The target is small ribosomal subunit protein eS24 from Methanobacteriales.

Target sequence: MEIKIIEKKENPLLNRTEIKFECEYPAEGTPNILDVKHKLVALEDSSNDLLVVDNMKPNYGVATAVGLAKIYDSIEKLNEIETKAVIAKNEEPAEEVAEEAEDAE

Starting antibody Fv, numbered sequentially along each chain: VH: QVQLVQSGAEVKKPGASVKVSCKASGYNFTRAKIHWVRQAPGQGLEWVGWILPYYDLTFYAQKFRGRVTMTRDTSISTAYMELSRLRSDDTAVYYCARSPRRGPRGPLDYWGRGTLVTVSS VL: QAVLTQPPSVSGAPGQRVTISCTGSSSNIGPRSEVHWYQQLPGTAPKLLIYGDDQRPSGVPDRFSGSKSGTSASLAITGLQAEDEADYYCQSFDIFTLAFVFGGGTQLTVL

The two are predicted to dock like this:
Amino acid sequence: MEIKIIEKKENPLLNRTEIKFECEYPAEGTPNILDVKHKLVALEDSSNDLLVVDNMKPNYGVATAVGLAKIYDSIEKLNEIETKAVIAKNEEPAEEVAEEAEDAE
Amino acid sequence: QVQLVQSGAEVKKPGASVKVSCKASGYNFTRAKIHWVRQAPGQGLEWVGWILPYYDLTFYAQKFRGRVTMTRDTSISTAYMELSRLRSDDTAVYYCARSPRRGPRGPLDYWGRGTLVTVSS
Amino acid sequence: QAVLTQPPSVSGAPGQRVTISCTGSSSNIGPRSEVHWYQQLPGTAPKLLIYGDDQRPSGVPDRFSGSKSGTSASLAITGLQAEDEADYYCQSFDIFTLAFVFGGGTQLTVL
């Protein structure tokens, strides 16, 4: 799976960066939202706590999808502004949370 | 106890390729980025790119795209940087450095000792 | 490739305070991009000195401190010692190019 950033816009009023991206996944199924999230986090040099993937919409007849992601300045701002539905879709498994805590030490 | 051990110095002719290795120990190799940073004699630090071994995901500075390839072998916790079509101005010390996977815009917290690559006719 | 702006050199006498500036743009220094500092002693690899604008790793003396305001960052060294004679680099991340960006480096001379 490859990710291309289409547009990036800063939103200073909401203390976040808004990203439109495209995924390409030839000879694969539509990628899992968390796999996309983690690759975006790596590319943006962000963290799993600050970046959410809002949605992904597959394009008809091709192995691509277009999505929206947001990077907040802080966890507090993310929890203040982001919807519970988007937060739930972006929840990390317990194993990943434990590995992140281990790396922070 | 984190260590990054790099391969030895290399002397190359223009047009050749070089592959530098960086063996990591003391942490979870797959989950942290390895960056490559070079320094020409008497010059500053220049970022080349990074690899995230878990995903085999790479990102390169625009200047090096098309000439640099970063790879890894997770079974021996080793990252590699290969630079092709070498020029004399590629003469530099090449460092590998770790950034932790946690925290936005992470620092380069552990560095290898560097590998001198000399390109001369 | 973008370069953060540092003075080429600074100097100070033992015991004095010196500062090293690092200037960028809103895309690479600001609330969305932290600044890190490295010390490079002659003939050695760089060493992380300050991270996250103002945090010291374990083993770095408290006479080293960092700050950030607007699109500029500053490294301060108090109680200057002969062993502080080194090259100093700032580094950040550009949120639009996704590139890691170093400053040009500052040579500190202890008189």
């Amino acid at each position: 799976m490859e990710i291309k950033i289409i547009e990036k816009k800063e939103n200073p009023l909401l203390n976040r960066t808004e990203i439109k991206f495209e995924c390409e996944y030839p000879a694969e199924g539509t990628p899992n939202i968390l796999d996309v999230k983690h690759k975006l986090v790596a590319l943006e040099d962000s963290s799993n706590d600050l970046l959410v993937v809002d949605n992904m919409k597959p394009n008809y007849g091709v192995a691509t999808a277009v999505g929206l992601a947001k990077i907040y300045d802080s966890i507090e701002k993310l929890n203040e502004i982001e919807t519970k539905a988007v937060i739930a879709k972006n929840e990390e498994p317990a194993e990943e949370v434990a590995e992140e805590a281990e790396d922070a030490e | 106890q984190v260590q990054l051990v790099q391969s030895g110095a290399e002397v190359k002719k223009p047009g050749a390729s070089v592959k530098v290795s960086c063996k990591a120990s003391g942490y979870n190799f797959t989950r942290a980025k390895i960056h490559w940073v070079r320094q020409a004699p008497g010059q500053g630090l220049e970022w080349v790119g990074w690899i995230l071994p878990y995903y085999d995901l790479t990102f390169y500075a625009q200047k090096f795209r098309g000439r640099v390839t970063m790879t890894r072998d997770t079974s021996i916790s080793t990252a590699y940087m290969e630079l092709s079509r070498l020029r004399s101005d590629d003469t530099a010390v090449y460092y590998c450095a770790r950034s932790p996977r946690r925290g936005p815009r992470g620092p380069l917290d552990y560095w290898g000792r560097g590998t001198l690559v000399t390109v001369s006719s | 490739q973008a370069v953060l702006t540092q003075p080429p050199s600074v100097s100070g006498a033992p015991g004095q305070r010196v500062t090293i500036s690092c200037t960028g743009s809103s895309s690479n220094i600001g609330p969305r991009s932290e600044v890190h500092w490295y010390q490079q002693l002659p003939g050695t690899a760089p060493k992380l000195l300050i991270y996250g604008d103002d945090q010291r790793p374990s083993g770095v003396p408290d006479r080293f401190s960092g700050s950030k305001s607007g699109t500029s960052a500053s490294l301060a060294i108090t109680g200057l010692q002969a062993e502080d004679e080194a090259d100093y680099y700032c580094q950040s991340f550009d949120i639009f190019t996704l590139a890691f960006v170093f400053g040009g480096g500052t040579q500190l001379t202890v008189l």

Every structure, gain, loss and neutral result described here is computed rather than measured.

The first mutant is VH Phe59Trp + VH Arg101Leu. In the starting design, which is the initial incumbent, Phe59 grazes target Leu43, while Arg101 forms salt bridges with target Glu96 and Asp103 and rests against Glu100. The predicted effect is neutral, so neither substitution is kept. Trp59 packs against target Leu43, but Leu101 gives up the salt bridges and only brushes target Ser46. Better packing may offset the lost charge pairing, or neither change may matter much.

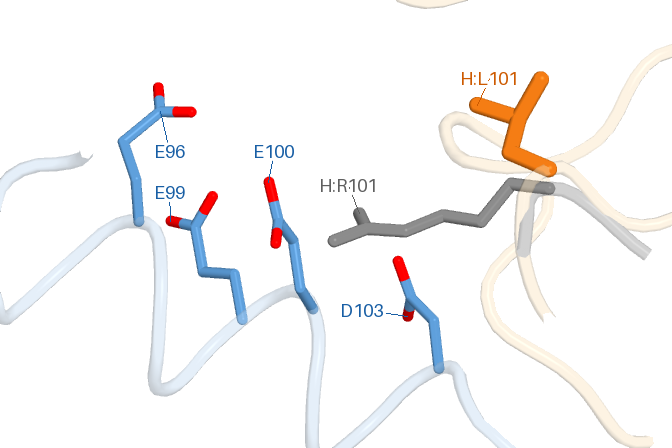
VH Arg101Leu near target Glu96, Glu100 and Asp103, with the old side chain gray, the new one orange and target residues blue. These views use one predicted model apiece and draw its polar contacts as dashes; the discussion ignores those that don't recur across predictions.

VH Tyr55Phe + VL Phe93Tyr removes one hydroxyl and adds another. Tyr55 hydrogen-bonds to target His38 and lies against His38 and Lys39; Phe93 covers target Glu44 and Asp45. The mutant ranks far lower. No reliable complex emerges. Losing the hydrogen bond or crowding the acidic pair could be responsible, but the effects cannot be separated.

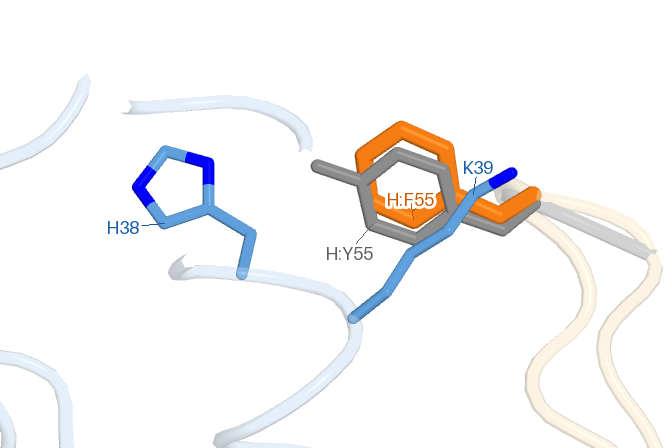
VH Tyr55Phe, overlaid on the incumbent's pose, beside target His38 and Lys39.

In VH Gly106Leu + VL Ile95Val, both original residues make backbone hydrogen bonds, Gly106 to target Asp45 and Ile95 to target Lys8. Ile95 also touches target Glu10. The result is a predicted loss. Val95 keeps its hydrogen bond but not the Glu10 contact, Leu106 has no stable partner, and VH Arg101 loses target Glu100 and Asp103. Glycine may permit a loop shape that leucine disfavors, although the shorter valine could also contribute.

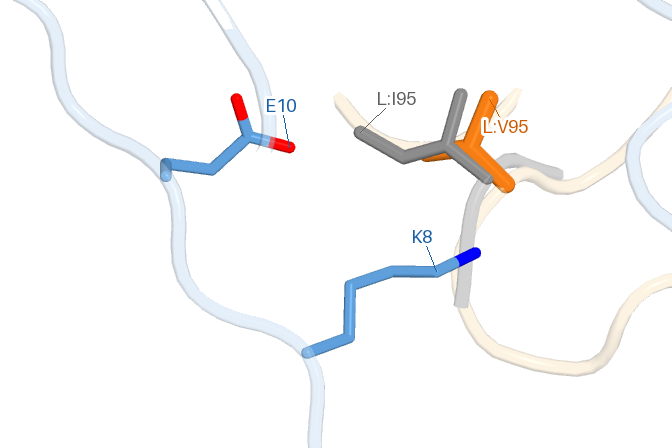
VL Ile95Val with target Lys8 and Glu10.

VH Leu52Ile alters a CDR-H2 residue that makes only glancing contact with target Ala42. The predicted effect is strongly negative. The antibody can no longer be placed with confidence, which so slight a contact does not explain. Branching closer to the backbone might disturb the loop.

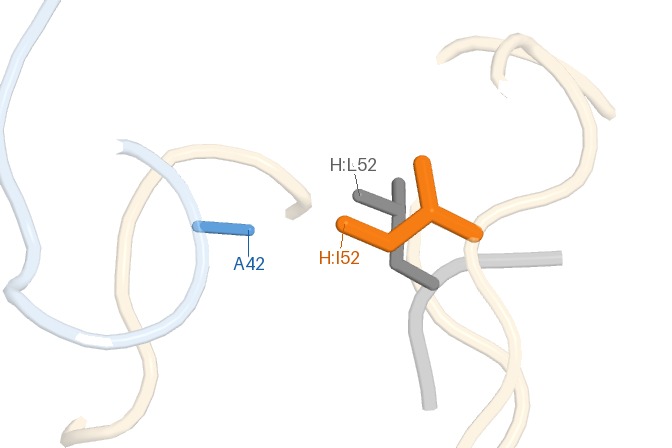
VH Leu52Ile beside target Ala42.

Farther along CDR-H2, VH Leu57Glu replaces a leucine that leans on target Lys39. A large predicted loss follows, with no dependable binding mode. Although glutamate could in principle pair with lysine, much of a lysine side chain is hydrocarbon. This position probably needs nonpolar packing, and burying a carboxylate would be costly.

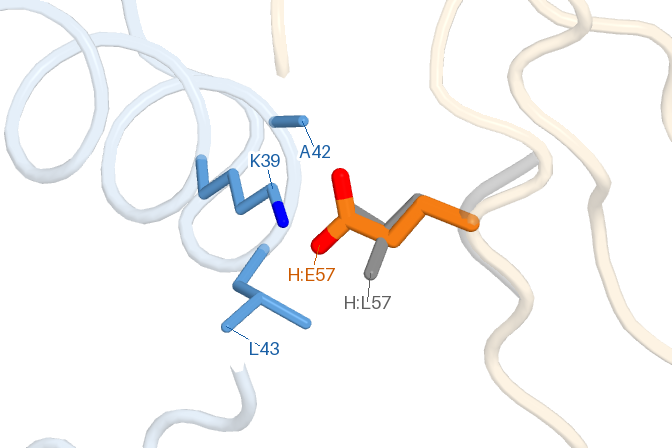
VH Leu57Glu, overlaid on the incumbent's pose, near target Lys39, Ala42 and Leu43.

VL Arg32Lys changes a CDR-L1 arginine that lies against target Arg16 and Asp73 and forms a salt bridge with the latter. This mutant ranks much lower. Lys32 pairs with target Glu10 instead, and the antibody shifts. VH Tyr54 now meets target Glu96 and Glu99, and VH Tyr55 trades packing against target Lys39 for a hydrogen bond to Asn48. VH Arg31 and Arg101 lose their bridges to target Glu96. Charge alone seems insufficient, perhaps because holding Asp73 takes arginine's reach and broad guanidinium group.

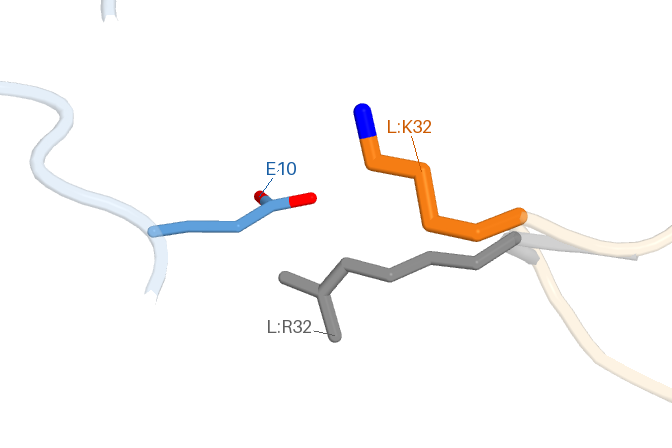
VL Arg32Lys near target Glu10, with the incumbent overlaid on the mutant's pose.

VH Leu57Tyr + VL Phe93Asn enlarges the residue against target Lys39 and replaces the ring over target Glu44 and Asp45 with a small amide. The predicted loss is large, and the model settles on no trustworthy complex. Tyrosine may be too bulky, or asparagine may offer too little packing surface.

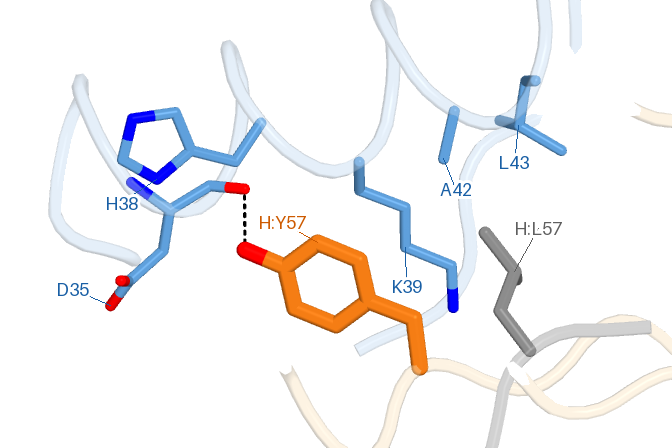
VH Leu57Tyr among target Asp35, His38, Lys39, Ala42 and Leu43.

VH Arg101Lys revisits the CDR-H3 residue that bridges to target Glu96 and Asp103 and touches Glu100. The ranking is essentially unchanged, and the starting design remains the incumbent. Lys101 retains the Asp103 bridge and Glu100 packing. VH Arg102 adds a hydrogen bond to the backbone of target Glu100, and VL Leu98 reaches target Leu43. This position appears more tolerant than VL 32, consistent with the earlier leucine mutant.

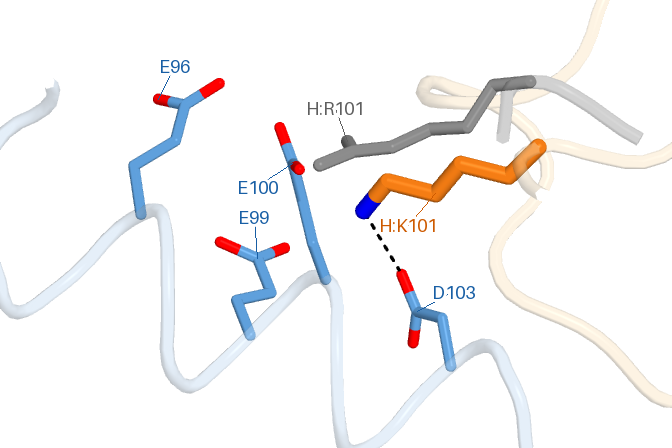
VH Arg101Lys with target Glu96, Glu99, Glu100 and Asp103.

VL Phe100Trp enlarges a CDR-L3 ring that sits against target Asp45. The predicted effect is positive, and the mutant becomes the incumbent. Trp100 keeps the same partner. Elsewhere, VH Phe59 gains packing with target Leu43 and VH Arg105 bridges to target Glu44, while VH Tyr55 loses target Lys39. The larger ring may act indirectly, by adjusting how neighboring loops sit.

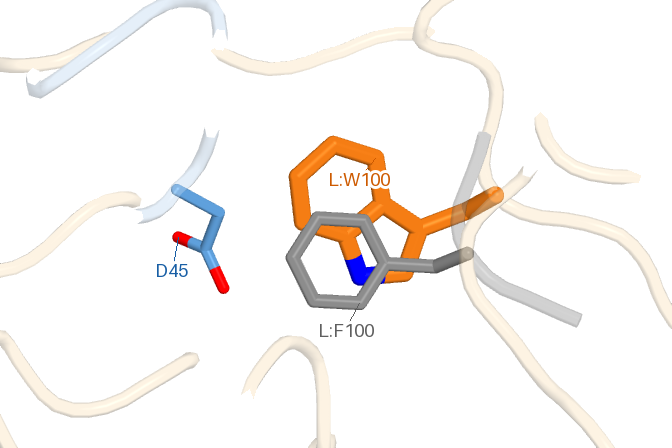
VL Phe100Trp against target Asp45.

Next comes VH Tyr55Val + VH Arg105Lys. Tyr55 packs and hydrogen-bonds with target His38. Arg105 engages target Glu44 through a salt bridge and a hydrogen bond to its backbone, and also touches Asp45. The pair ranks far below the incumbent and yields no reliable placement. Valine lacks tyrosine's reach and hydroxyl, and lysine offers fewer hydrogen-bonding options than arginine; either deficit could matter.

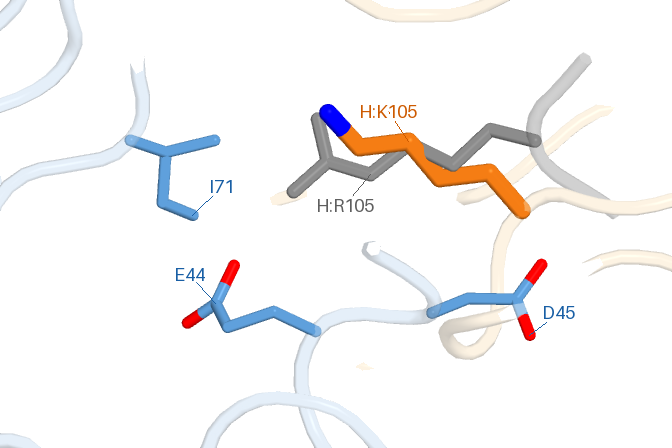
VH Arg105Lys, overlaid on the incumbent's pose, near target Glu44, Asp45 and Ile71.

VL Arg32Glu reverses the charge of a residue now touching target Glu10 and bridging to Asp73. The predicted effect is sharply negative, leaving the binding geometry uncertain. Repulsion from these carboxylates is a likely cause. Together with the lysine result, this suggests that both charge and shape matter here.

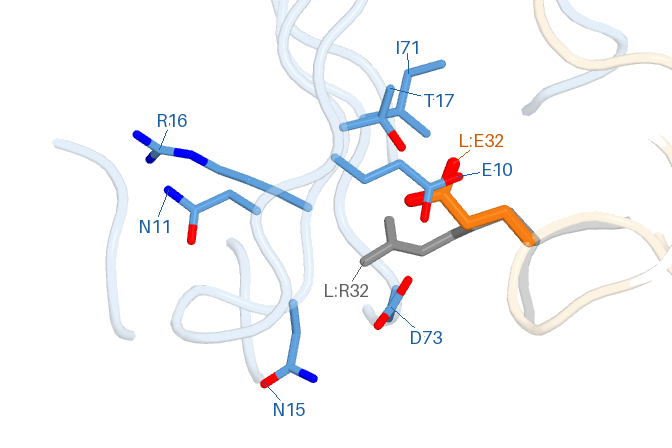
VL Arg32Glu, overlaid on the incumbent's pose, near target Glu10, Arg16 and Asp73.

VH Ala32Ser + VH Pro107Leu changes residues in CDR-H1 and CDR-H3, neither in steady contact with the target. The mutant ranks higher, and both substitutions are carried forward. Ser32 still has no stable target partner, and Leu107 only skims target Asp45, so direct contacts do not explain the gain. Either substitution might favor a more suitable loop conformation.

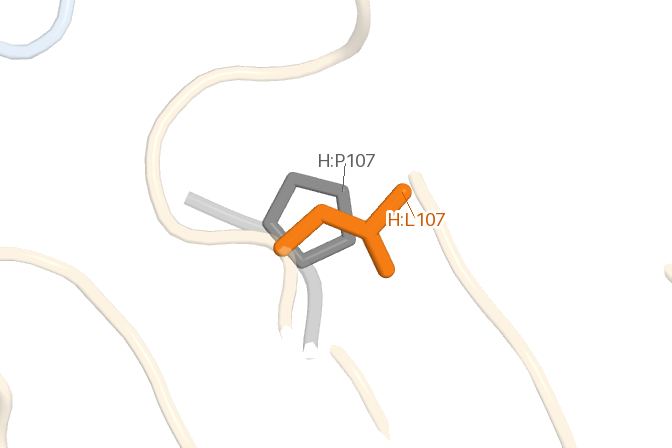
VH Pro107Leu, with no target residue close enough to be drawn.

VH Tyr55Arg + VL Arg32Lys is made on this new background. Here Tyr55 rests on target His38 and hydrogen-bonds to Glu96, while Arg32 bridges to target Glu10 and Asp73. The outcome is a large predicted loss, without a credible docked arrangement. VL Arg32Lys was already damaging alone, so the result says little about arginine at VH 55.

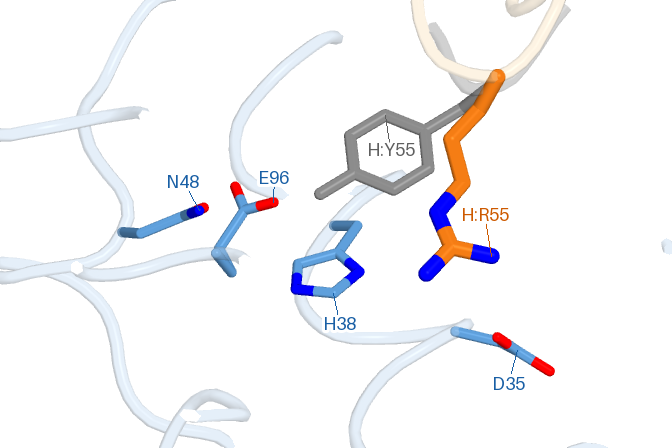
VH Tyr55Arg, overlaid on the incumbent's pose, near target Asp35, His38, Asn48 and Glu96.

VH Leu57Met + VL Trp100Phe changes the leucine against target Lys39 and restores the original ring against target Asp45. A predicted gain makes this the incumbent. Met57 spans target Lys39 and Leu43, and Phe100 still meets Asp45. VH Asn28 gains a hydrogen bond to target Glu99, and VH Tyr55 packs and hydrogen-bonds with target Asp35, although VH Arg105 loses its Asp45 packing. Flexible, nonpolar methionine plausibly fits this helical surface, but its contribution is not isolated. Tryptophan at VL 100 appears dispensable in this combination.

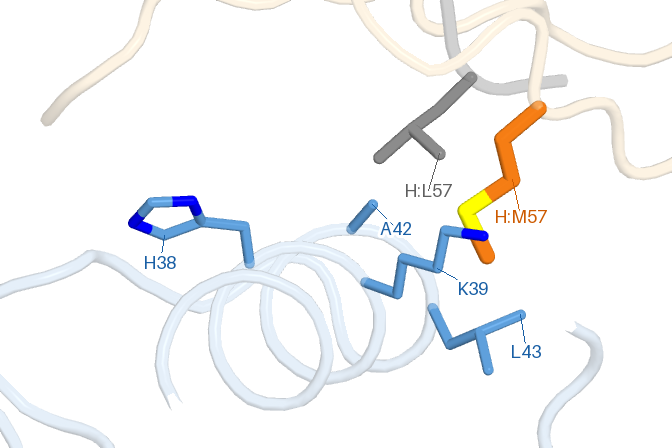
VH Leu57Met with target His38, Lys39, Ala42 and Leu43.

VH Tyr27Leu replaces a CDR-H1 ring in marginal contact with target Asp103. There is no appreciable predicted change, and tyrosine stays. Leu27 makes no lasting target contact, while VH Arg101 gains a salt bridge to target Glu100. The ring probably contributes little to the interface.

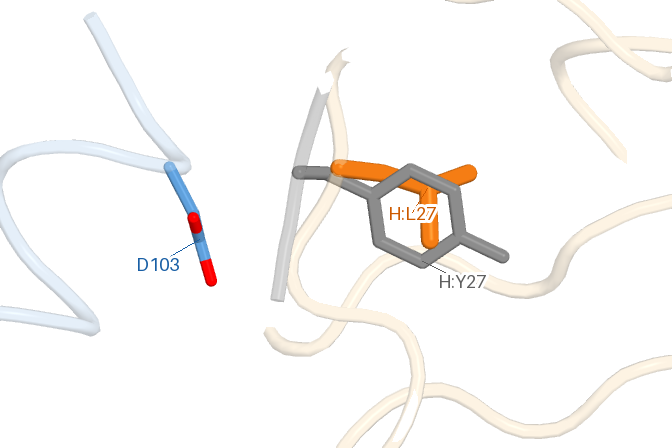
VH Tyr27Leu near target Asp103.

VH Arg102Gly removes a CDR-H3 side chain that bridges to target Asp49 and lies against Glu100. The mutant ranks about level with the incumbent, which is retained. Gly102 merely grazes target Ser47, but VH Arg101 gains a bridge to target Glu99 and VH Arg105 again touches target Asp45. Neighboring arginines may compensate, or the original bridge may be worth little.

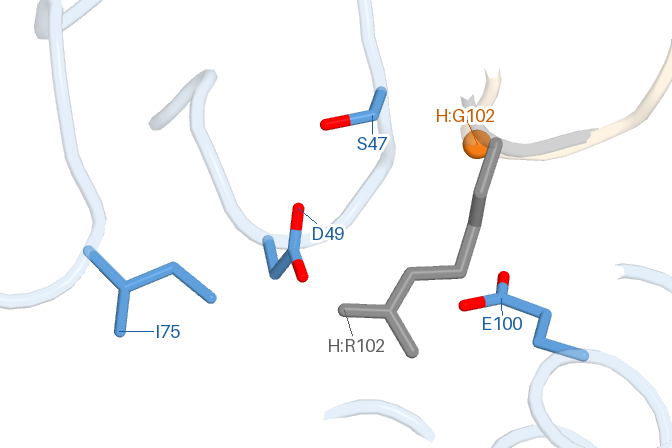
VH Arg102Gly with target Ser47, Asp49, Ile75 and Glu100.

The best design overall carries VH Ala32Ser + VH Leu57Met + VH Pro107Leu, with VL back at its starting sequence. It ranks far higher than the start, and its interface is predicted with confidence.

Final sequence: VH: QVQLVQSGAEVKKPGASVKVSCKASGYNFTRSKIHWVRQAPGQGLEWVGWILPYYDMTFYAQKFRGRVTMTRDTSISTAYMELSRLRSDDTAVYYCARSPRRGPRGLLDYWGRGTLVTVSS VL: QAVLTQPPSVSGAPGQRVTISCTGSSSNIGPRSEVHWYQQLPGTAPKLLIYGDDQRPSGVPDRFSGSKSGTSASLAITGLQAEDEADYYCQSFDIFTLAFVFGGGTQLTVL

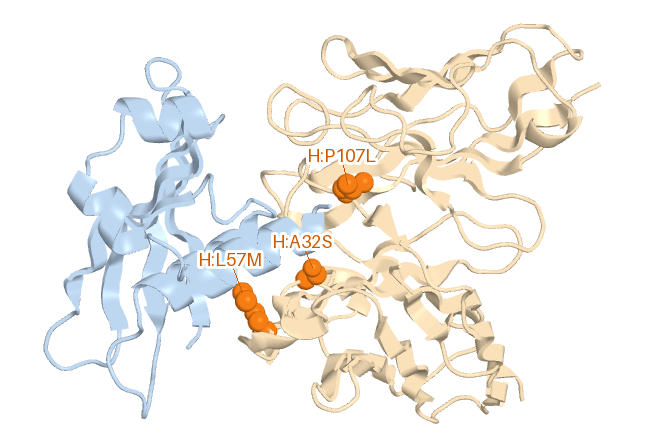
The final complex, with the target pale blue, the binder pale orange and side chains that differ from the start as orange spheres.

The predictions favor nonpolar and aromatic side chains along the target helix from Asp35 to Leu43. VH Trp50, Met57 and Phe59 together cover target Lys39, Ala42 and Leu43, while VH Tyr55 supplies packing and hydrogen bonds at target Asp35 and His38. At target Glu44 and Asp45, the favored arrangement combines positive charges from VH Lys33 and Arg105, the backbone of VH Gly106, and aromatic rings at VL 93 and 100. Arginine is preferred at VL 32, between target Glu10 and Asp73. VH Arg31, Arg101 and Arg102 face the target's acidic C-terminal region, although positions 101 and 102 tolerate change.

The predictions argue against glutamate at VH 57, lysine or glutamate at VL 32, and isoleucine at VH 52. They also suggest caution in replacing VH Tyr55, Arg105 or Gly106, or VL Phe93 or Ile95, though that evidence comes only from paired substitutions.